# Shaping a nanobody against a copper-binding helical bundle

The target is a bacterial copper-binding protein that folds into a four-helix bundle. Its site is a helical surface where small alanines lie among polar and charged side chains.

Target sequence: MENTVECIEACVECAQACTACADACLSDDAVAELTKCIRANADCADVCDTARVLSRHTGYDANLTRSVLEACAQACKSCGDECDRHGGMHDHCRICAEACRRCEQACRDLISSLG

Starting nanobody sequence: QWQLVESGGGLVQAGGSLRLSCTASGFTVSKSELGWYRQTAGNEREWVAFIYITGQTVYADSVEGRFTISRDNAKNTVYLQMNSLKPEDTAVYYCAALAEYDGSGRSRRYWGQGTPVTVSS

Predicted complex (target, then binder):
Amino acid sequence: MENTVECIEACVECAQACTACADACLSDDAVAELTKCIRANADCADVCDTARVLSRHTGYDANLTRSVLEACAQACKSCGDECDRHGGMHDHCRICAEACRRCEQACRDLISSLG
Amino acid sequence: QWQLVESGGGLVQAGGSLRLSCTASGFTVSKSELGWYRQTAGNEREWVAFIYITGQTVYADSVEGRFTISRDNAKNTVYLQMNSLKPEDTAVYYCAALAEYDGSGRSRRYWGQGTPVTVSS
């Protein structure tokens, strides 16, 4: 239960931070250098939204829930890695990477608690 | 129902200040990321500032040092303090909130109706 709540909250924050980061990147003068970051953020936000929804119902289809949580952990890792490449020059990327790292860990923790 | 209502726009001379307000109903501003965007005629909306759930703030380069985003949790309101206004800041300003995914679609982004700001030279 407590890992479920933490994962849900981390996914909400991560999806919002990724959406904000993509919007900030799209408005940046250096947008051509940020296209991979924009895509990684968009993908991560979508997967985090799905993982949040399934995390409320881990008892219905545990195999599906585990698979989506693993995909979410990977999406958060990939997005965090990409955002870290830009975090020294873009505060929105640094903040997004922090949210991604927290969400990745929350997903892995919830996966570990599934029987 | 989620709603965002902006206010505080108007006509101001260059070098002047305005404070925009965005009052939320249906959700709590401290649990959502909120931001300000702006749009000039014929152009896409561009990002101006965000305030994160943590209270951290970020700004577009064109406004950093002149604009400040803040929130007042007791009033469920987010503000944009705009100082040292320039004619290029003339736009319709929109508040946006990134809402929790409700299971029926992708991430929800709620927009206010916008508040026009005109900066005369």
């Amino acid at each position: 239960m407590e890992n479920t709540v933490e994962c849900i909250e981390a996914c909400v924050e991560c999806a919002q931070a990724c959406t904000a980061c993509a919007d900030a990147c799209l408005s940046d003068d250096a947008v051509a250098e940020l296209t991979k970051c924009i895509r990684a953020n968009a993908d991560c936000a979508d997967v985090c939204d799905t993982a949040r929804v399934l995390s409320r119902h881990t008892g219905y289809d545990a195999n599906l829930t585990r698979s989506v949580l693993e995909a979410c952990a990977q999406a958060c890792k990939s997005c965090g890695d990409e955002c870290d490449r830009h975090g020294g020059m873009h505060d929105h990327c640094r903040i997004c990477a922090e949210a991604c790292r927290r969400c990745e860990q929350a997903c892995r923790d919830l996966i570990s608690s599934l029987g | 129902q989620w709603q965002l209502v902006e206010s505080g726009g108007g006509l101001v001379q260059a070098g002047g200040s305005l404070r925009l307000s965005c009052t939320a109903s249906g959700f709590t501003v401290s649990k959502s990321e909120l931001g300000w965007y702006r749009q000039t005629a014929g152009n896409e909306r561009e990002w101006v500032a965000f305030i994160y759930i943590t209270g951290q703030t970020v700004y577009a380069d064109s406004v950093e040092g002149r604009f400040t985003i803040s929130r007042d949790n007791a009033k469920n309101t987010v503000y944009l303090q705009m100082n040292s206004l320039k004619p290029e800041d003339t736009a319709v300003y929109y508040c946006a909130a990134l809402a929790e995914y409700d299971g029926s679609g992708r991430s929800r982004r709620y927009w206010g109706q916008g508040t026009p700001v005109t900066v005369s030279s």

All structures and outcomes here are computed rather than measured, and real binding may differ. Numbering is sequential along each chain. Every variant is made by mutating the running best nanobody, and its mutations are kept only if the prediction improves.

## Across the three binding loops

Binder Gln56 touches target Ile95, Glu100 meets target Val12 and Arg52, and Tyr101 meets target Asp49 and Arg52. What is the net effect of combining p.Gln56Phe, p.Glu100Gln and p.Tyr101Asp? A large predicted loss in binding. The nanobody cannot be placed reliably. Removing the salt bridge to Arg52 may contribute, but no mutation is isolated.

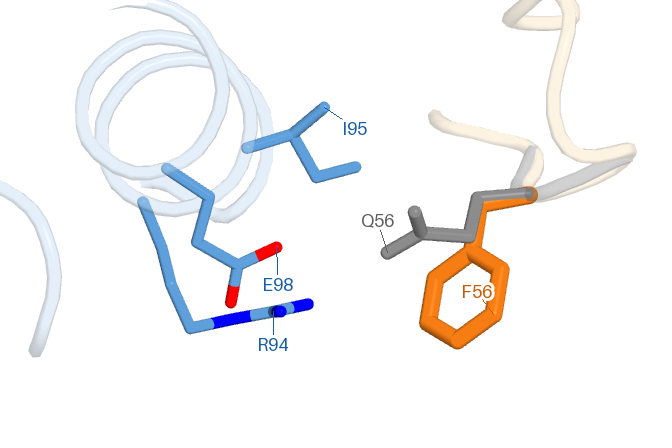
p.Gln56Phe laid onto the earlier pose, with the old side chain gray, the new one orange, and target Arg94, Ile95 and Glu98 blue. The close-ups each come from a single predicted structure, whose polar contacts are dashed; a bond that most other predictions lack is treated as absent in the text.

In CDR1, Glu33 hydrogen-bonds with target Gln16 and Ala17. Would p.Glu33Tyr bind better or worse? Better, by prediction, and it becomes the running best. Tyrosine lies against target Glu13, Gln16 and Ala17 and hydrogen-bonds to Glu13. A neutral ring probably suits that acidic neighbour better than another acid does.

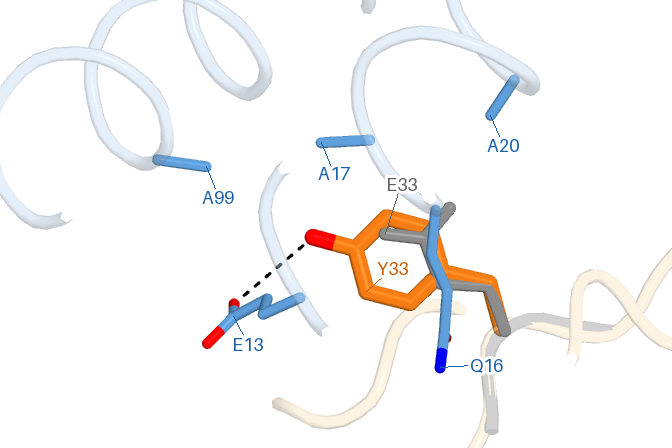
p.Glu33Tyr beside target Glu13, Gln16, Ala17 and Ala20.

In CDR3, Arg108 touches target Thr19 and Ala45 and forms salt bridges with Asp46 and Asp49. Gain, loss or no change from p.Arg108His? Essentially no predicted change, so arginine stays. Histidine reaches the same residues and hydrogen-bonds to Asp49, which may compensate for the salt bridges.

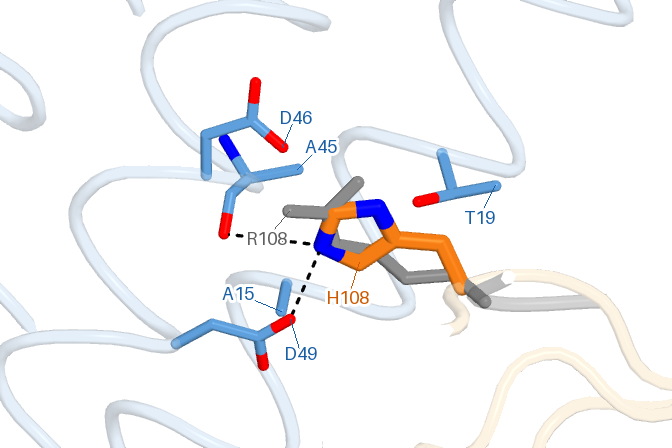
p.Arg108His beside target Thr19, Ala45, Asp46 and Asp49.

Binder Tyr33 covers target Glu13, Leu98 rests on target Gln16, Thr19 and Ala20, and Arg108 holds the target's aspartates. How does a variant with p.Tyr33Ser, p.Leu98Tyr and p.Arg108Lys stack up? Behind the running best in predicted binding. The pose shifts, Ser33 and Tyr98 both settle on Gln16, and Lys108 finds no steady partner. Positive charge alone apparently does not secure that contact here.

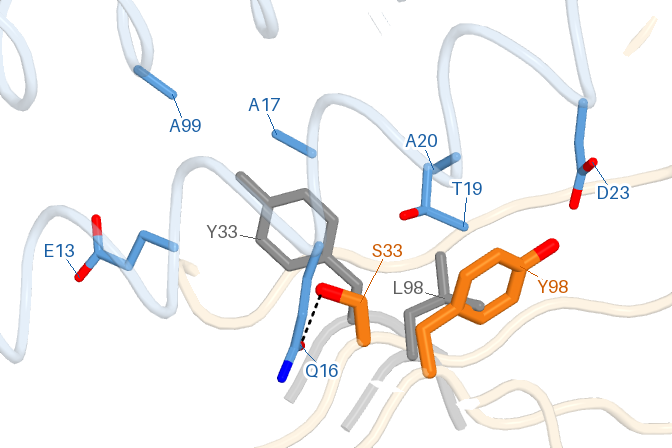
p.Leu98Tyr and p.Tyr33Ser near target Glu13, Gln16, Thr19 and Ala20.

Binder Arg109 touches target Thr19 and forms a salt bridge with Asp23. Does p.Arg109Glu compromise recognition? Yes, severely, in the model. Glutamate sits close to Asp23, so an attraction probably becomes a repulsion.

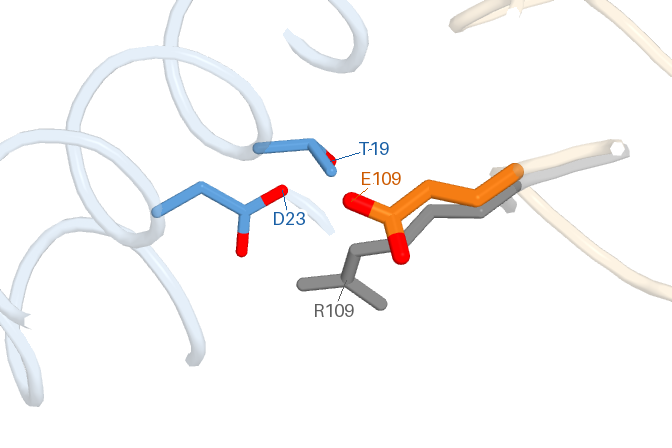
p.Arg109Glu beside target Thr19 and Asp23.

Binder Tyr33 lies along target Glu13, Gln16 and Ala17, Thr54 has no steady partner, and Val58 touches target Asp91. What is the net effect of p.Tyr33Ser, p.Thr54Ser and p.Val58Asn? Predicted binding falls steeply. No dependable arrangement emerges, so contacts cannot tell us which mutation matters.

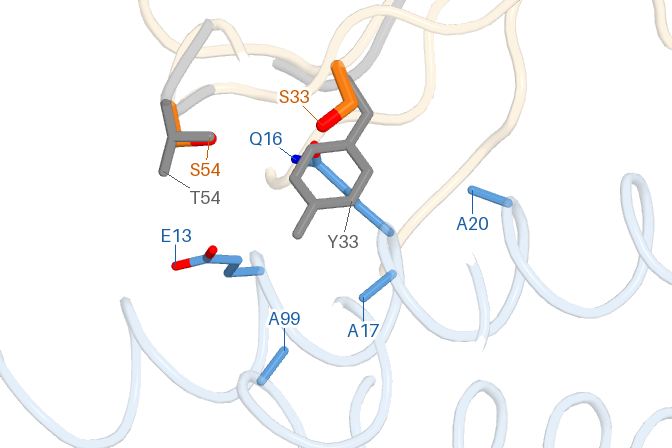
p.Tyr33Ser and p.Thr54Ser laid onto the earlier pose, near target Glu13, Gln16 and Ala17.

Binder Ser32 grazes target Gln16, Tyr33 bonds to target Glu13, and Tyr52 leans on target Ile95. Would p.Ser32Asn, p.Tyr33Glu and p.Tyr52Phe together bind better or worse? Far worse, the model predicts, and their placement is uncertain. Glu33 alone would simply restore the starting design, which has a defined interface, so the other mutations probably contribute.

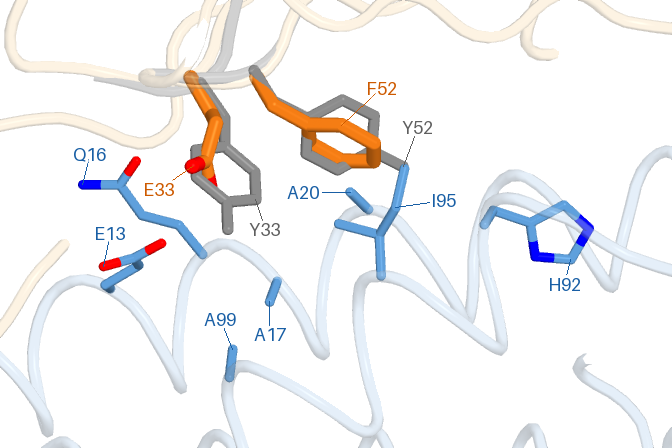
p.Tyr33Glu and p.Tyr52Phe laid onto the earlier pose, near target Glu13, Gln16, His92 and Ile95.

Return to binder Arg108, paired with target Asp46 and Asp49. Gain, loss or no change from p.Arg108Glu? A predicted loss. Glutamate makes no lasting contact, plausibly because the aspartates repel it, and binder Tyr33 also loses its hydrogen bond to target Glu13.

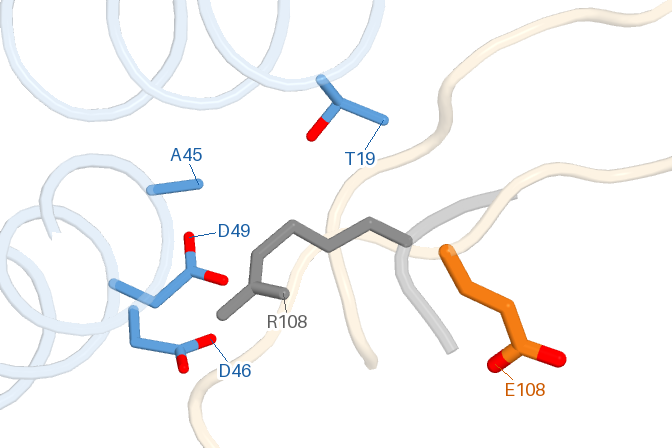
p.Arg108Glu with target Thr19, Ala45, Asp46 and Asp49.

In CDR2, Val58 sits against target Asp91. How does p.Val58His compare with the running best? Far behind in predicted binding, with no trustworthy placement. The larger, more polar ring may not fit where the compact valine does.

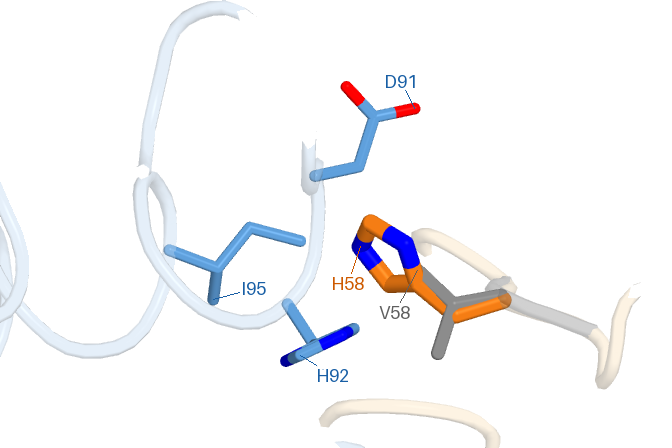
p.Val58His laid onto the earlier pose, near target Asp91, His92 and Ile95.

Binder Tyr33 and Ile53 both touch target Glu13, while Glu100 meets target Val12 and now pairs with target Arg56. Do p.Tyr33Leu, p.Ile53Ala and p.Glu100Asp compromise recognition? No, predicted recognition improves, and all three carry forward. Leu33 nestles against target Gln16 and Ala20, Ala53 has no steady contact, and Asp100 forms a salt bridge with target Arg52. Nonpolar packing and the redirected charge pair may both help, but the credit cannot be divided.

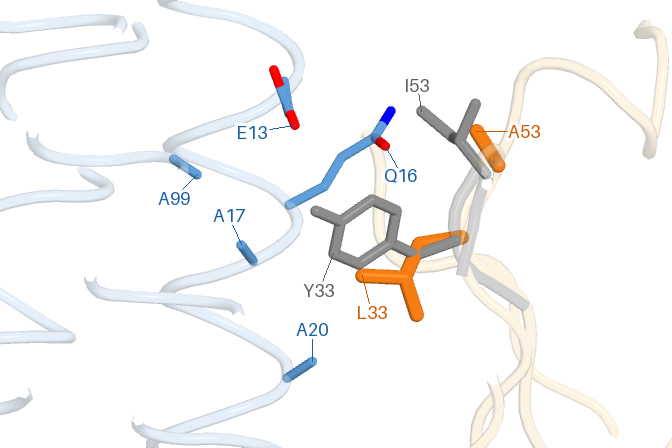
p.Tyr33Leu and p.Ile53Ala near target Glu13, Gln16, Ala17 and Ala20.

## The patch around target Ala20 and its flanks

Binder Phe50 covers target Ala20. What is the net effect of p.Phe50Leu? A large loss in modelled binding. Leucine still touches Ala20, and although binder Arg108 loses its packing against target Asp46, the contacts hardly explain so large a drop. Perhaps the flat ring fills this space better.

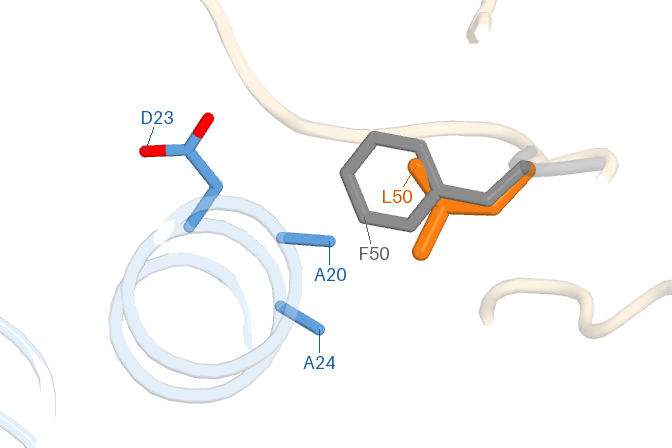
p.Phe50Leu beside target Ala20, Asp23 and Ala24.

Binder Arg108 now spans target Ala45, Asp46 and Asp49. Would p.Arg108Tyr bind better or worse? Worse, by prediction. Tyrosine finds no stable partner, and binder Asp100 loses its salt bridge to target Arg52. A bulky neutral ring seems poorly matched to this acidic patch.

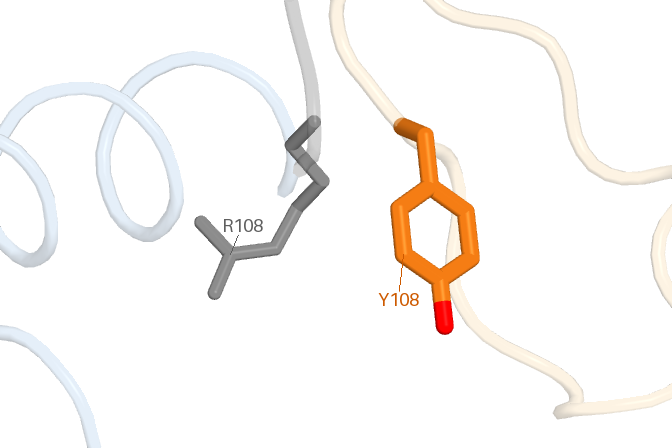
p.Arg108Tyr, with the earlier binder laid onto the new pose.

Binder Val58 touches target Asp91 and His92, Leu98 covers target Thr19 and Ala20, and Ser107 has no steady contact. Gain, loss or no change from p.Val58Asn, p.Leu98Val and p.Ser107Tyr? A heavy predicted loss, and the model cannot settle on a complex. Disturbing separate nonpolar contacts at once may be responsible.

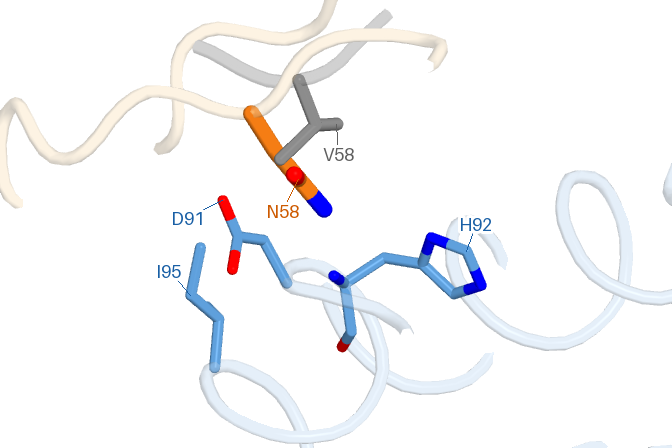
p.Val58Asn with target Asp91, His92 and Ile95.

## CDR3 along the helices

Binder Leu98 rests on target Thr19 and Ala20, while Arg108 and Arg109 pair with the target's aspartates. How does a variant with p.Leu98Pro, p.Arg108Tyr and p.Arg109Thr stack up? Far behind in modelled binding. Pro98 keeps Thr19, Thr109 only brushes it, and Tyr108 is disengaged. The missing salt bridges are a likely cause, though proline may also distort the loop.

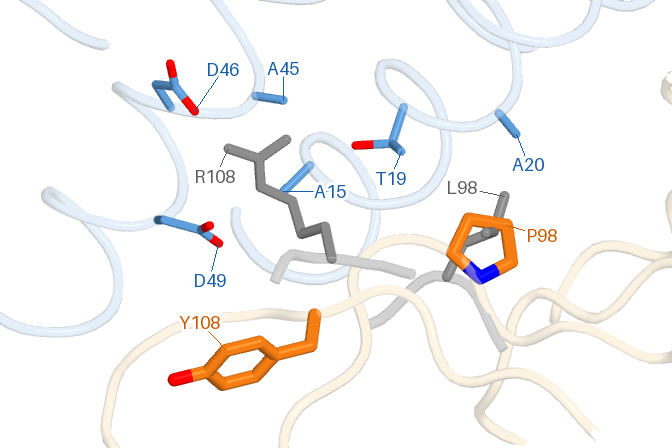
p.Arg108Tyr and p.Leu98Pro with target Thr19, Ala20, Asp46 and Asp49.

Now take binder Leu98 alone, over target Thr19 and Ala20. Does p.Leu98Asn compromise recognition? Yes, the prediction says so. Asparagine contacts target Gln16 instead, with a backbone hydrogen bond, and binder Arg108 loses some packing. That bond seems a poor exchange for leucine's nonpolar cover.

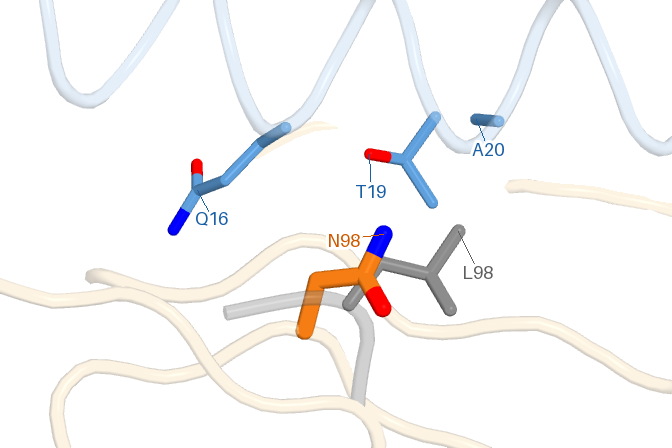
p.Leu98Asn beside target Gln16, Thr19 and Ala20.

Binder Arg109 still meets target Thr19 and Asp23. What is the net effect of p.Arg109Tyr? A net loss in predicted binding. Tyrosine keeps Thr19 and hydrogen-bonds to Asp23. A neutral donor probably replaces the salt bridge only in part, while avoiding the repulsion expected of glutamate.

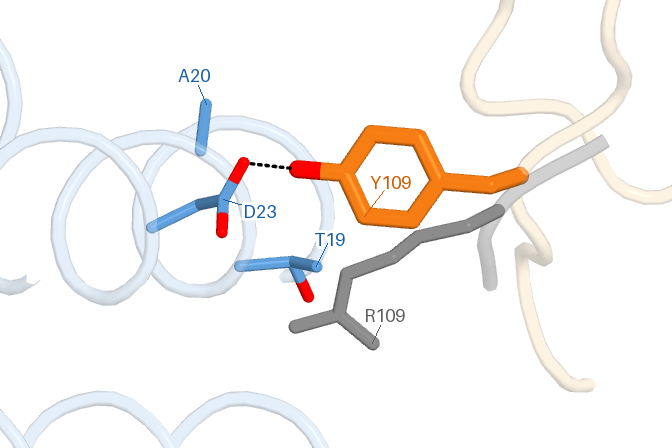
p.Arg109Tyr beside target Thr19, Ala20 and Asp23.

## CDR2 near target Ile95

Binder Tyr52 leans on target Ile95. Would p.Tyr52Val bind better or worse? Far worse, by prediction, with no reliable docking. Valine is hydrophobic, but may be too short to reach the isoleucine.

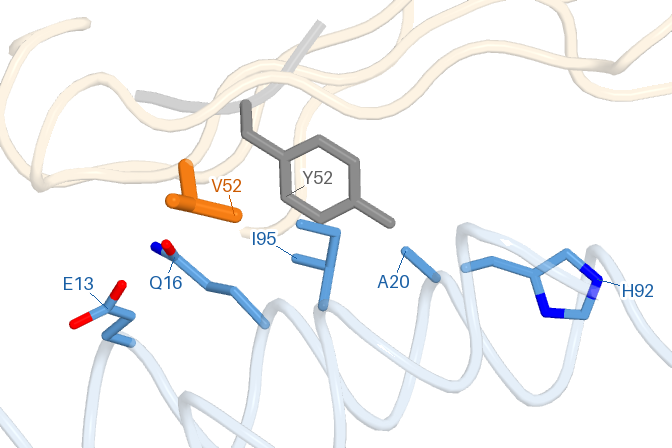
p.Tyr52Val with target Gln16, Ala20, His92 and Ile95.

Binder Val58 lies against target Asp91 and His92. Gain, loss or no change from p.Val58Asn alone? A predicted loss. Asparagine gives up those contacts and merely skims target Ile95. Together with the histidine result, this suggests a preference for a compact nonpolar side chain.

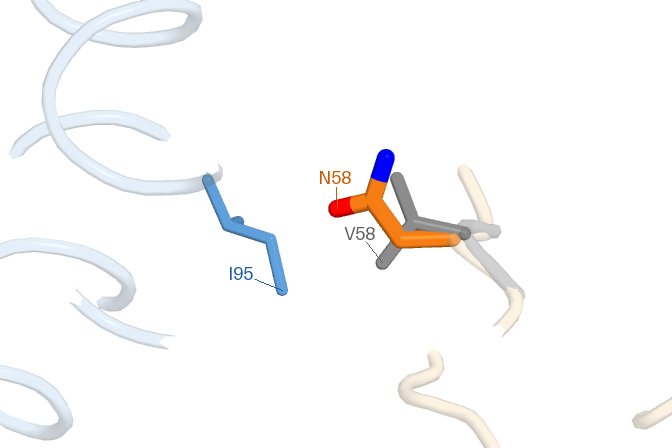
p.Val58Asn near target Ile95, with the earlier binder laid onto the new pose.

## The whole interface

The overall best design differs from the start by p.Glu33Leu, p.Ile53Ala and p.Glu100Asp. It is predicted to bind far better, and its interface is modelled with confidence.

Final nanobody sequence: QWQLVESGGGLVQAGGSLRLSCTASGFTVSKSLLGWYRQTAGNEREWVAFIYATGQTVYADSVEGRFTISRDNAKNTVYLQMNSLKPEDTAVYYCAALADYDGSGRSRRYWGQGTPVTVSS

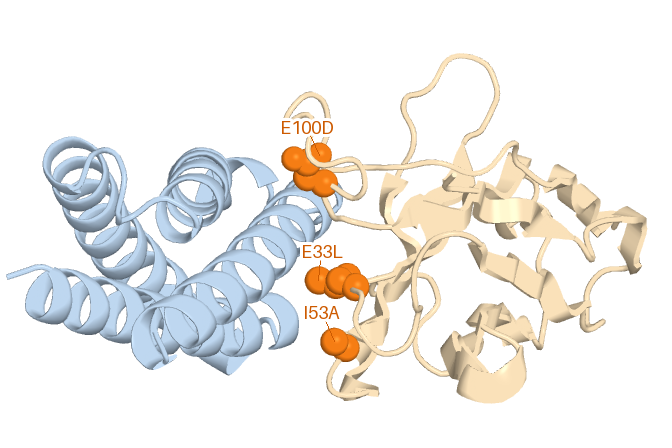
The final complex, with the target pale blue, the binder pale orange, and side chains that differ from the start as orange spheres.

So what does this target want? The predictions favor nonpolar cover over target Ala20, supplied by binder Leu33, Phe50 and Leu98. Nearby, they favor Tyr52 against target Ile95 and a compact Val58 against target Asp91 and His92. Framework Tyr37 and Trp47 also contact the target, though no variant tests them.

Around that centre, they favor complementary charges: binder Arg109 for target Asp23, Arg108 for target Asp46 and Asp49, and probably an acid at binder position 100 for target Arg52. Histidine serves about equally at 108 in the one background tried. The binder changes to avoid are acids or tyrosines at 108 and 109, smaller aliphatic replacements for the rings at 50 and 52, and polar side chains at 58 and 98.